# Antibody Fv design against a RelE/ParE family toxin

The target is a type II toxin-antitoxin system RelE/ParE family toxin from unclassified Alphaproteobacteria, possibly a single domain of it.

Target sequence: MTSVRWTHSARRDYRNVLEWLNDRNPTAATRTADRIDDRLALLARMPQMGRSGRVEGTRELVISRTRYLVVYRFEETTDQILIVRLLHGAQRWPPG

Starting Fv, numbered sequentially along each chain: VH: QVQLVQSGAEVKKPGSSVKVSCKTSGGSIGLYYLNWVRQAPGQGPEWMGRVRLHNGNTNYAQKFQGRITITADKSTSTAYMELSSLTSEDTAIYYCARQSRLTAPFALDYWGQGTLVTVSS VL: QSVLTQPPSASGTPGQRVTISCSGSSSNIGSGDVNWYQHLPGTAPKLLMSSDDDRPSGVPARFSGSKSGTSASLAISGLRSEDEADYYCASAEYRTNDGVFGGGTKLTVL

Predicted structure:
């Protein structure tokens, strides 16, 4: 099973999303956290399931039944996934 | 504001079981795991398992598979850890501890006061 | 045996800098974060450092952490008598997220 790591930016994205949801609807926050975590567990078994990303060297995974998208890198030589960002569907990517 | 309150000390005979409770208050139960960690005299802490309070899903350390059961009562925000087939080597202080889903893996930010379980003949 | 290796004891005099080491493997420290706990007997353990070098609110700035490869270090500068405690490092096994701990270091302030 491929290992999954998070950048500091991605951890901050995850926190910001869930805190925002939790302030408005704690049940939705919990459901969204479960959906993200479950999808990433699948990604660990199938690291190339995401589409080729808009940024070179990245892949993108839609989190089903949410408006969120995970941007990640897969390093085949070390069998590692690096989660780079967690984006809401309305966010611009890449910046600029 | 976050508190974890555990049940009191227990004295048990070899071969019996113990069930320790951990009641949580404060925070959103969906955004953290509750972990069980024990520490025997003269030993380092040992992770036993965790539960998601909102749905009861568990992970157990391999060493305790077959002897441990962790359950959750969402309505009372309480988790229970039951350890069966006790031996004297299970004598330890048992802690519950909160792990936020929003921070680094295995960062246990709040701990219960501990429950001493003594196993003796 | 503890999964992570720490020296069983450390000591220093007030005002000194003391470091406490923690050794793991590629499956835990080498692939993830390291957290540190301070434990005063008779009290609950306290999260002292998270994510290798993040200091939780209320923890004095004289505590710092670092990580390199499969090893981590907790440093205490300006040592005070109240720092006398047990210190534990912790991490998670990467594939399972099982928690793993060091055996602890008893810090004595002379």
């Amino acid at each position: 099973m491929t290992s999954v790591r998070w950048t500091h930016s991605a951890r901050r994205d995850y926190r910001n999303v869930l805190e925002w949801l939790n302030d408005r609807n704690p049940t939705a926050a919990t459901r969204t956290a479960d959906r993200i975590d479950d999808r990433l567990a699948l990604l660990a078994r199938m690291p190339q399931m995401g589409r080729s990303g808009r940024v070179e060297g990245t892949r993108e995974l839609v989190i089903s039944r949410t408006r969120y998208l995970v941007v990640y890198r897969f390093e085949e030589t070390t069998d590692q996934i690096l989660i780079v960002r967690l984006l809401h569907g309305a966010q611009r990517w890449p910046p600029g | 504001q976050v508190q974890l309150v555990q049940s009191g000390a227990e004295v048990k005979k070899p071969g019996s079981s113990v069930k320790v409770s951990c009641k949580t208050s404060g925070g959103s139960i969906g955004l953290y795991y509750l972990n069980w960690v024990r520490q025997a005299p003269g030993q380092g802490p040992e992770w036993m398992g965790r539960v998601r309070l909102h749905n009861g899903n568990t992970n157990y350390a391999q060493k305790f598979q077959g002897r441990i059961t962790i359950t959750a009562d969402k309505s009372t925000s309480t988790a229970y850890m039951e350890l069966s087939s006790l031996t004297s080597e299970d004598t330890a202080i048992y802690y519950c501890a909160r792990q936020s889903r929003l921070t680094a893996p295995f960062a246990l930010d709040y701990w219960g006061q501990g429950t001493l379980v003594t196993v003796s003949s | 045996q503890s999964v992570l290796t720490q020296p069983p004891s450390a000591s220093g005099t007030p005002g000194q800098r003391v470091t406490i080491s923690c050794s793991g493997s590629s499956s835990n420290i080498g692939s993830g974060d390291v957290n540190w706990y301070q434990h005063l007997p008779g009290t609950a353990p306290k999260l002292l450092m998270s994510s290798d070098d993040d200091r939780p609110s209320g923890v004095p700035a004289r505590f710092s952490g670092s990580k390199s490869g499969t090893s981590a270090s907790l440093a205490i500068s300006g040592l005070r008598s109240e720092d006398e405690a047990d210190y534990y490092c912790a991490s998670a096994e990467y594939r399972t997220n099982d928690g793993v701990f060091g055996g602890g270091t008893k810090l004595t302030v002379l």

All structures and binding effects here are computed, and none has been tested experimentally.

## 1. Heavy-chain S28H, G30T and R52H

With heavy-chain S28H, G30T and R52H, the variant is predicted to bind far worse than the starting design. Originally, Ser28 hydrogen-bonds to target Asn22, Gly30 grazes target Thr30, and Arg52 forms a salt bridge with target Asp34. The variant has no reliable pose, and the loss cannot be assigned to one mutation.

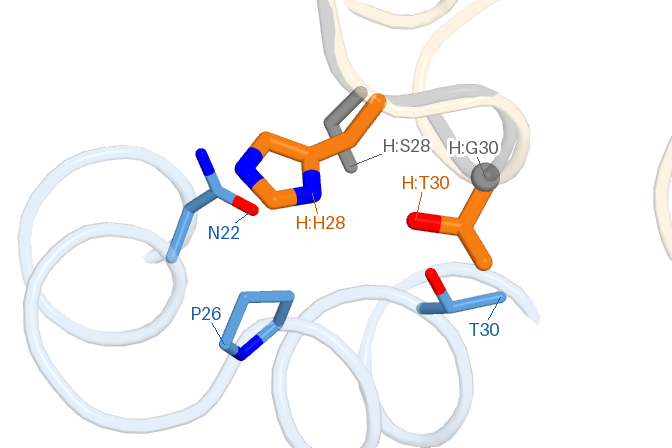
Heavy-chain S28H and G30T are overlaid on the earlier pose near target Asn22, Pro26 and Thr30, with old side chains gray, new ones orange and target residues blue. Each close-up shows one of several predicted models, with close polar atoms joined by dashes; only those that persist from model to model count as bonds in the text.

## 2. Heavy-chain R101S and light-chain G32N

Heavy-chain R101S with light-chain G32N comes out behind in the prediction. Arg101, in CDR-H3, forms salt bridges with target Asp34 and Asp37, rests against target Ala33 and hydrogen-bonds to its backbone. Serine keeps none of this, and light-chain Asn32 loses glycine's faint contact with target Arg5. The missing charge pairing is the likely cost, though neither mutation is tested alone.

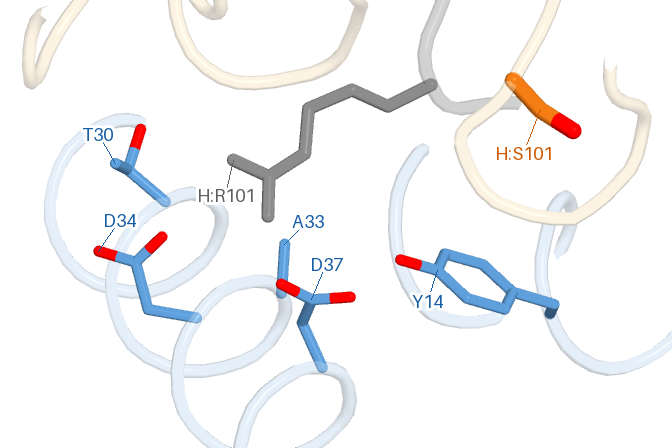
Heavy-chain R101S is shown with target Ala33, Asp34 and Asp37.

## 3. Heavy-chain S28Y and G30T, light-chain D33W

Combining heavy-chain S28Y and G30T with light-chain D33W gives much worse predicted binding. Tryptophan removes the charge that pairs Asp33 with target Arg11, while the other mutations enlarge CDR-H1 residues beside target Asn22 and Thr30. Either effect could matter, but no dependable pose emerges to separate them.

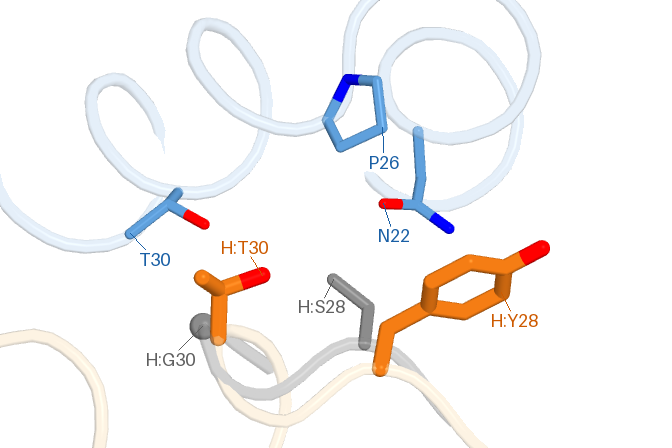
Heavy-chain S28Y and G30T are overlaid on the earlier pose near target Asn22, Pro26 and Thr30.

## 4. Heavy-chain G30Y

On its own, heavy-chain G30Y is predicted to bind worse. Gly30 only brushes target Thr30, yet tyrosine here leaves the pose uncertain. The loop may need glycine's small size or backbone freedom.

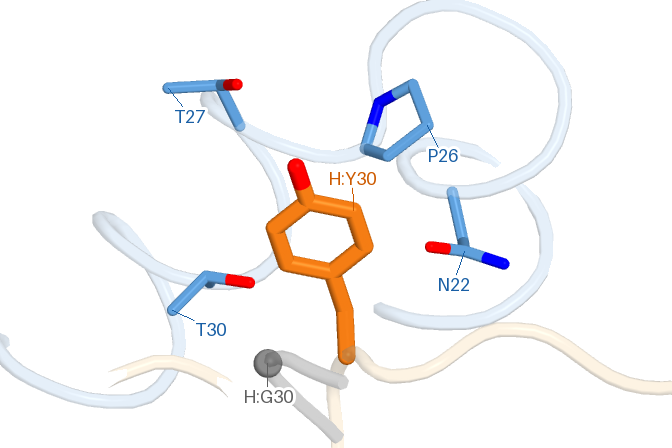
Heavy-chain G30Y is shown with target Asn22, Pro26, Thr27 and Thr30.

## 5. Heavy-chain S28N

Heavy-chain S28N comes out ahead in the prediction and becomes the current lead. Asparagine keeps serine's hydrogen bond to target Asn22 and adds bonds to target Thr30 and the backbone of Pro26. Its amide can both donate and accept, which suits this polar stretch of helix, although the added bonds need not be the source of the gain.

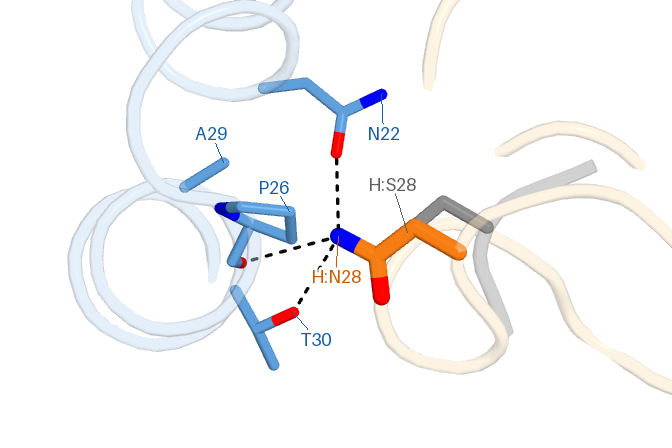
Heavy-chain S28N is shown with target Asn22, Pro26 and Thr30.

## 6. Heavy-chain L31K

The heavy-chain L31K variant falls far behind the current lead in the prediction. Leu31 lies against target Asn22, whereas the lysine variant finds no convincing pose. A charged side chain probably fits poorly where leucine covers the helix surface.

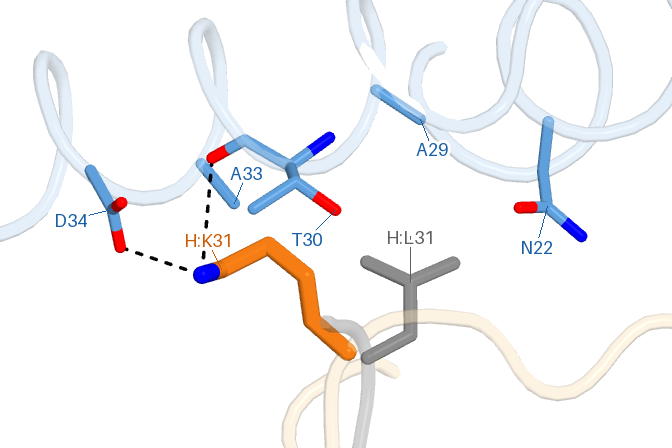
Heavy-chain L31K is shown with target Asn22, Ala29 and Thr30.

## 7. Heavy-chain N28T

Heavy-chain N28T is predicted to bind about as well as the current lead, which keeps Asn28. Threonine holds the hydrogen bond to target Asn22 but drops those to Thr30 and Pro26. Those bonds therefore seem dispensable, and the contacts do not fully explain asparagine's advantage over serine.

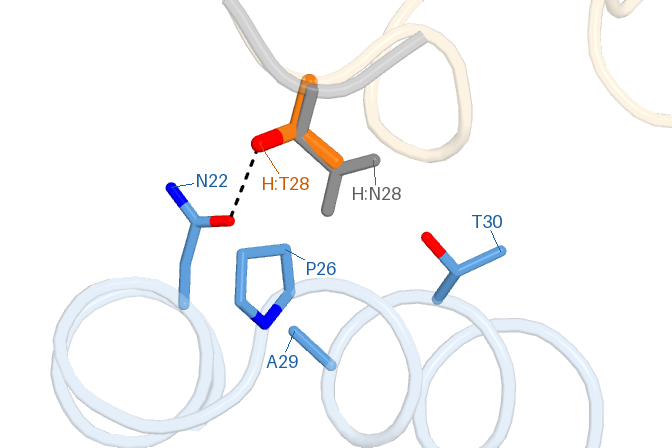
Heavy-chain N28T is shown with target Asn22, Pro26 and Thr30.

## 8. Heavy-chain G30A, light-chain D33N and Y94F

Together, heavy-chain G30A and light-chain D33N and Y94F are predicted to bind far worse. In the current lead, Gly30 and Asp33 only skim target Thr30 and Arg11, respectively, and Tyr94 sits against target Ser3. Adding a methyl, neutralizing a charge and removing a hydroxyl are modest changes, yet no reliable pose remains to show which matters.

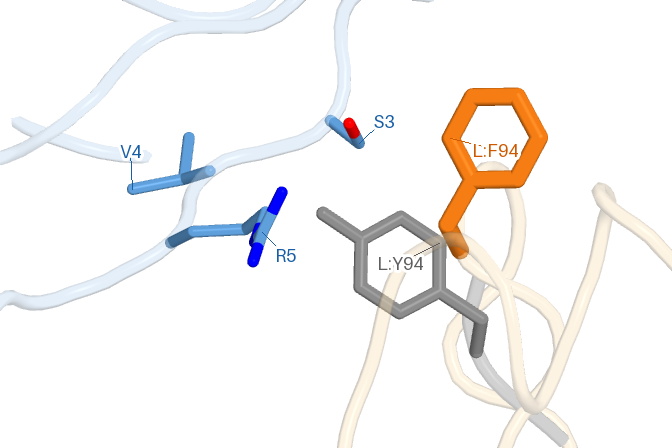
Light-chain Y94F is shown with target Ser3, Val4 and Arg5.

## 9. Heavy-chain G30D and L31R, light-chain Y94N

Heavy-chain G30D and L31R plus light-chain Y94N come out far behind in the prediction, with no settled pose. Charges replace the residues beside target Thr30 and Asn22, and the ring against target Ser3 is gone. The result agrees with G30Y and L31K without isolating a cause.

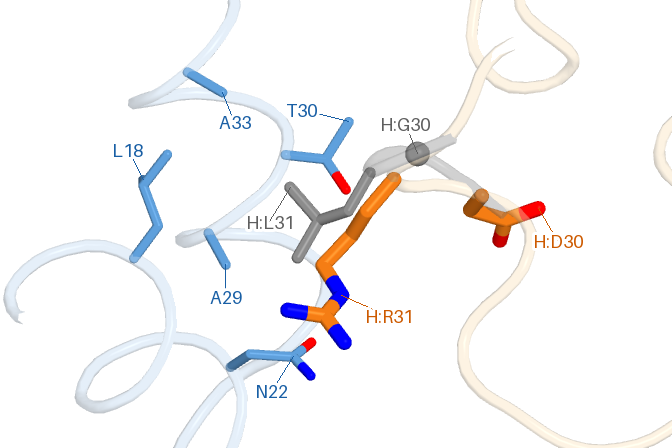
Heavy-chain L31R and G30D are overlaid on the earlier pose near target Leu18, Asn22 and Thr30.

## 10. Heavy-chain H54Y and T103L

The variant carrying heavy-chain H54Y and T103L is predicted to bind better and becomes the current lead. In CDR-H2, Tyr54 stays against target Thr30 but loses histidine's packing and hydrogen bond with target Asp34. Leu103 just reaches target Arg11, where threonine had no stable contact, and neighboring Leu102 gains packing against target Glu19. CDR-H3 may sit better, but these small shifts do not clearly explain the gain.

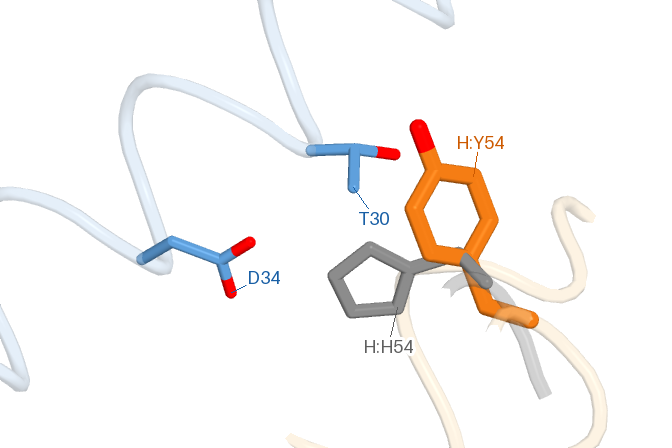
Heavy-chain H54Y is shown with target Thr30 and Asp34.

## 11. Heavy-chain L102M

Heavy-chain L102M comes out level in the prediction, so Leu102 stays. Both side chains lie against target Arg15, Leu18 and Glu19. This patch, which offers a leucine and the aliphatic stems of charged residues, appears to accept either hydrophobic shape.

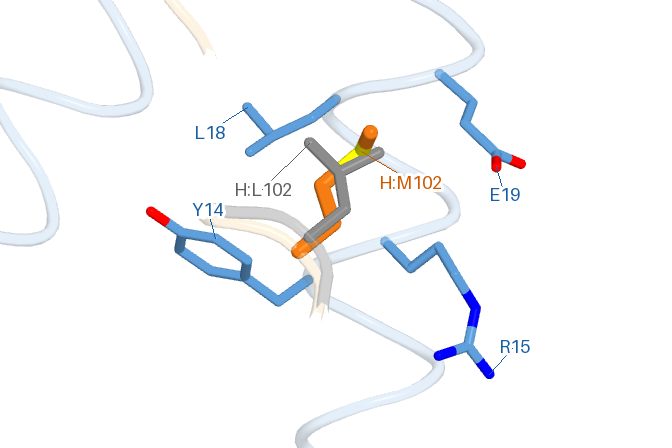
Heavy-chain L102M is shown with target Arg15, Leu18 and Glu19.

## 12. Heavy-chain R52K and light-chain D53Q

Pairing heavy-chain R52K with light-chain D53Q leaves predicted binding about the same, and neither is kept. Lys52 loses the salt bridge to target Asp34, and heavy-chain Arg101 loses its hydrogen bond to target Ala33. Possibly in compensation, heavy-chain Tyr54 bonds to target Asp34 and light-chain Tyr94 to the backbone of target Met1. Gln53, like aspartate, only grazes target His8.

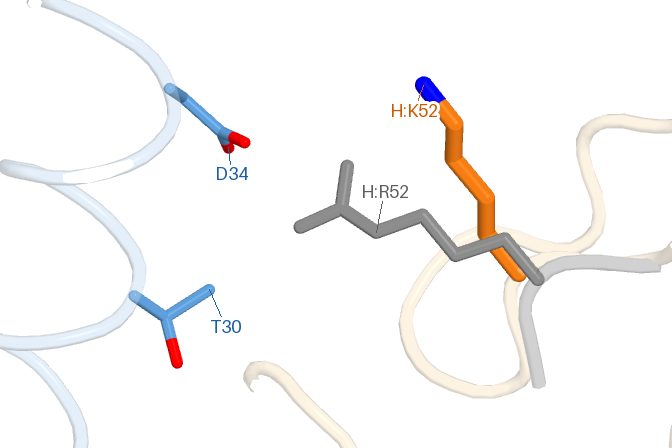
Heavy-chain R52K is shown with target Thr30 and Asp34.

## 13. Heavy-chain N28Q and L103Y, light-chain D33L

Heavy-chain N28Q and L103Y with light-chain D33L are predicted to bind much worse, and the pose is unresolved. Glutamine lengthens the side chain that bonds to target Asn22, Pro26 and Thr30. Beside target Arg11, tyrosine adds bulk and leucine removes Asp33's salt bridge. The lost charge is a plausible cause, but is not isolated.

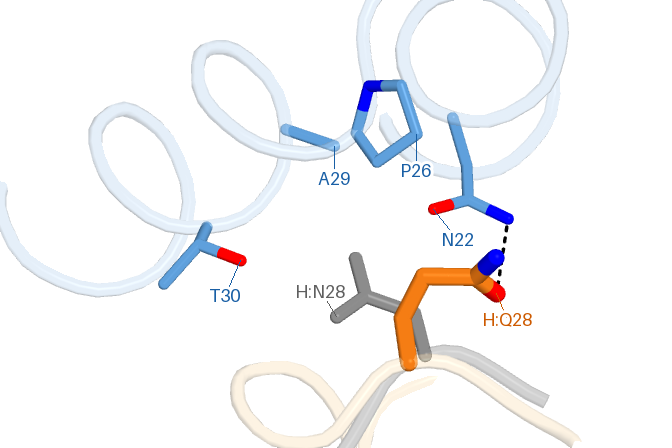
Heavy-chain N28Q is shown with target Asn22, Pro26 and Thr30.

## 14. Heavy-chain Y54H and L102W, light-chain D54E

With heavy-chain Y54H and L102W and light-chain D54E, the variant comes out ahead in the prediction and becomes the current lead. His54 restores its hydrogen bond to target Asp34. Trp102 keeps contact with target Arg15 and trades Leu18 and Glu19 for Tyr14, a setting that suits a broad aromatic ring. The backbones of Trp102 and Leu103 now bond to target Arg11, while heavy-chain Leu31 covers target Leu18.

On the light chain, Glu54 rests against and hydrogen-bonds to target His8, where aspartate had no lasting contact, and Asp33 gains a salt bridge with target Arg5. The credit belongs to the mutations as a group.

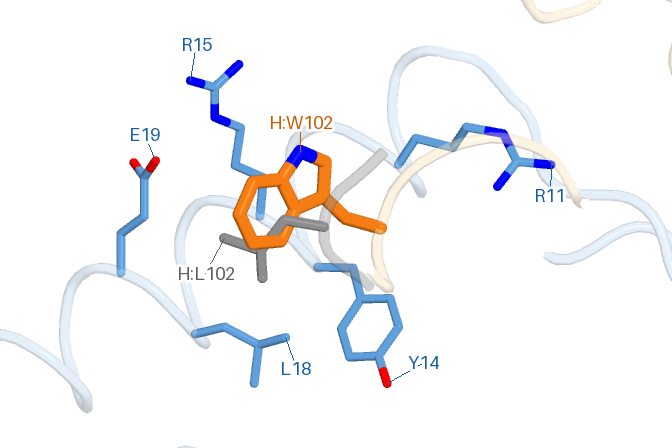
Heavy-chain L102W is shown with target Arg11, Tyr14, Arg15, Leu18 and Glu19.

## 15. Light-chain E54D

Reverting with light-chain E54D makes little difference to predicted binding, and the current lead keeps Glu54. The shorter aspartate still lies against target His8 but loses the hydrogen bond. That suggests the previous gain comes mainly from the heavy-chain mutations.

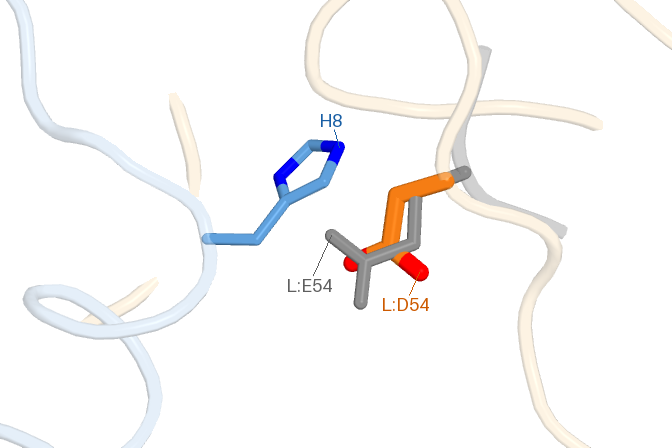
Light-chain E54D is shown with target His8.

## 16. Heavy-chain L103Y, light-chain D33N and R95V

Heavy-chain L103Y with light-chain D33N and R95V comes out far behind in the prediction. Tyr103 keeps the backbone bond to target Arg11, and Val95 loses only a marginal contact with target Met1. Neutral Asn33, however, gives up the salt bridges to target Arg5 and Arg11, the likeliest cost. Heavy-chain His54 and light-chain Glu54 also lose their hydrogen bonds, and new bonds from the light chain to target Thr2 and Arg5 do not make up the difference.

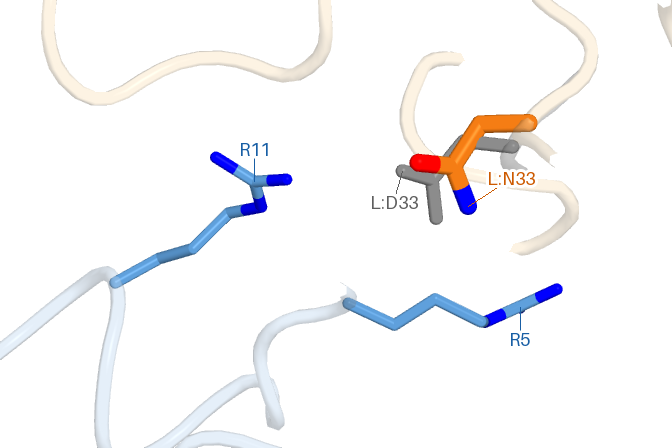
Light-chain D33N is shown with target Arg5 and Arg11.

## The final design and what the target wants

Variant 14 is the best overall and is predicted to bind far better than the start, with a confidently modeled interface. It carries heavy-chain S28N, L102W and T103L and light-chain D54E.

Final Fv: VH: QVQLVQSGAEVKKPGSSVKVSCKTSGGNIGLYYLNWVRQAPGQGPEWMGRVRLHNGNTNYAQKFQGRITITADKSTSTAYMELSSLTSEDTAIYYCARQSRWLAPFALDYWGQGTLVTVSS VL: QSVLTQPPSASGTPGQRVTISCSGSSSNIGSGDVNWYQHLPGTAPKLLMSSDDERPSGVPARFSGSKSGTSASLAISGLRSEDEADYYCASAEYRTNDGVFGGGTKLTVL

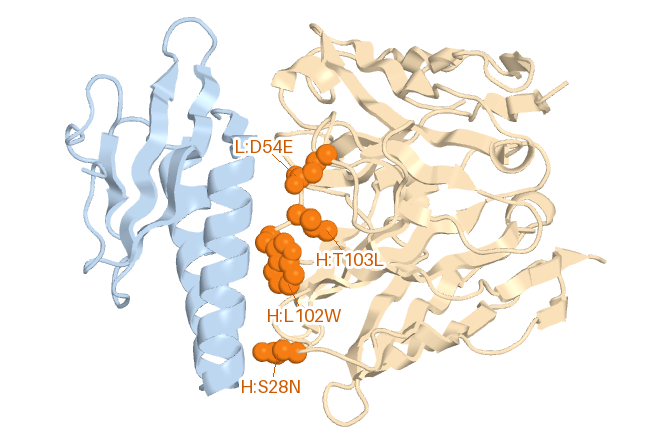
The final complex is shown with the target pale blue, the binder pale orange and side chains that differ from the start as orange spheres.

The predictions favor complementary charge at both ends of the site. Target Asp34 and Asp37 pair with heavy-chain Arg101, supported at Asp34 by Arg52 and His54, whose contacts appear more negotiable. Target Arg5 and Arg11 pair with light-chain Asp33, with light-chain Asp52 also engaging Arg5.

Between these charges, the predictions favor hydrophobic heavy-chain residues: Leu31 against target Leu18, Asn22 and Ala29, and Trp102 against target Tyr14 and Arg15, with Leu103 alongside. Heavy-chain position 28 does well with asparagine or threonine bonding to target Asn22, while light-chain position 54 accepts either acid.

The changes to avoid are a positive charge at heavy-chain position 31 and replacement of heavy-chain Gly30 or Arg101 or light-chain Asp33. Every variant with one of these comes out behind in the prediction, although only G30Y and L31K are tested alone.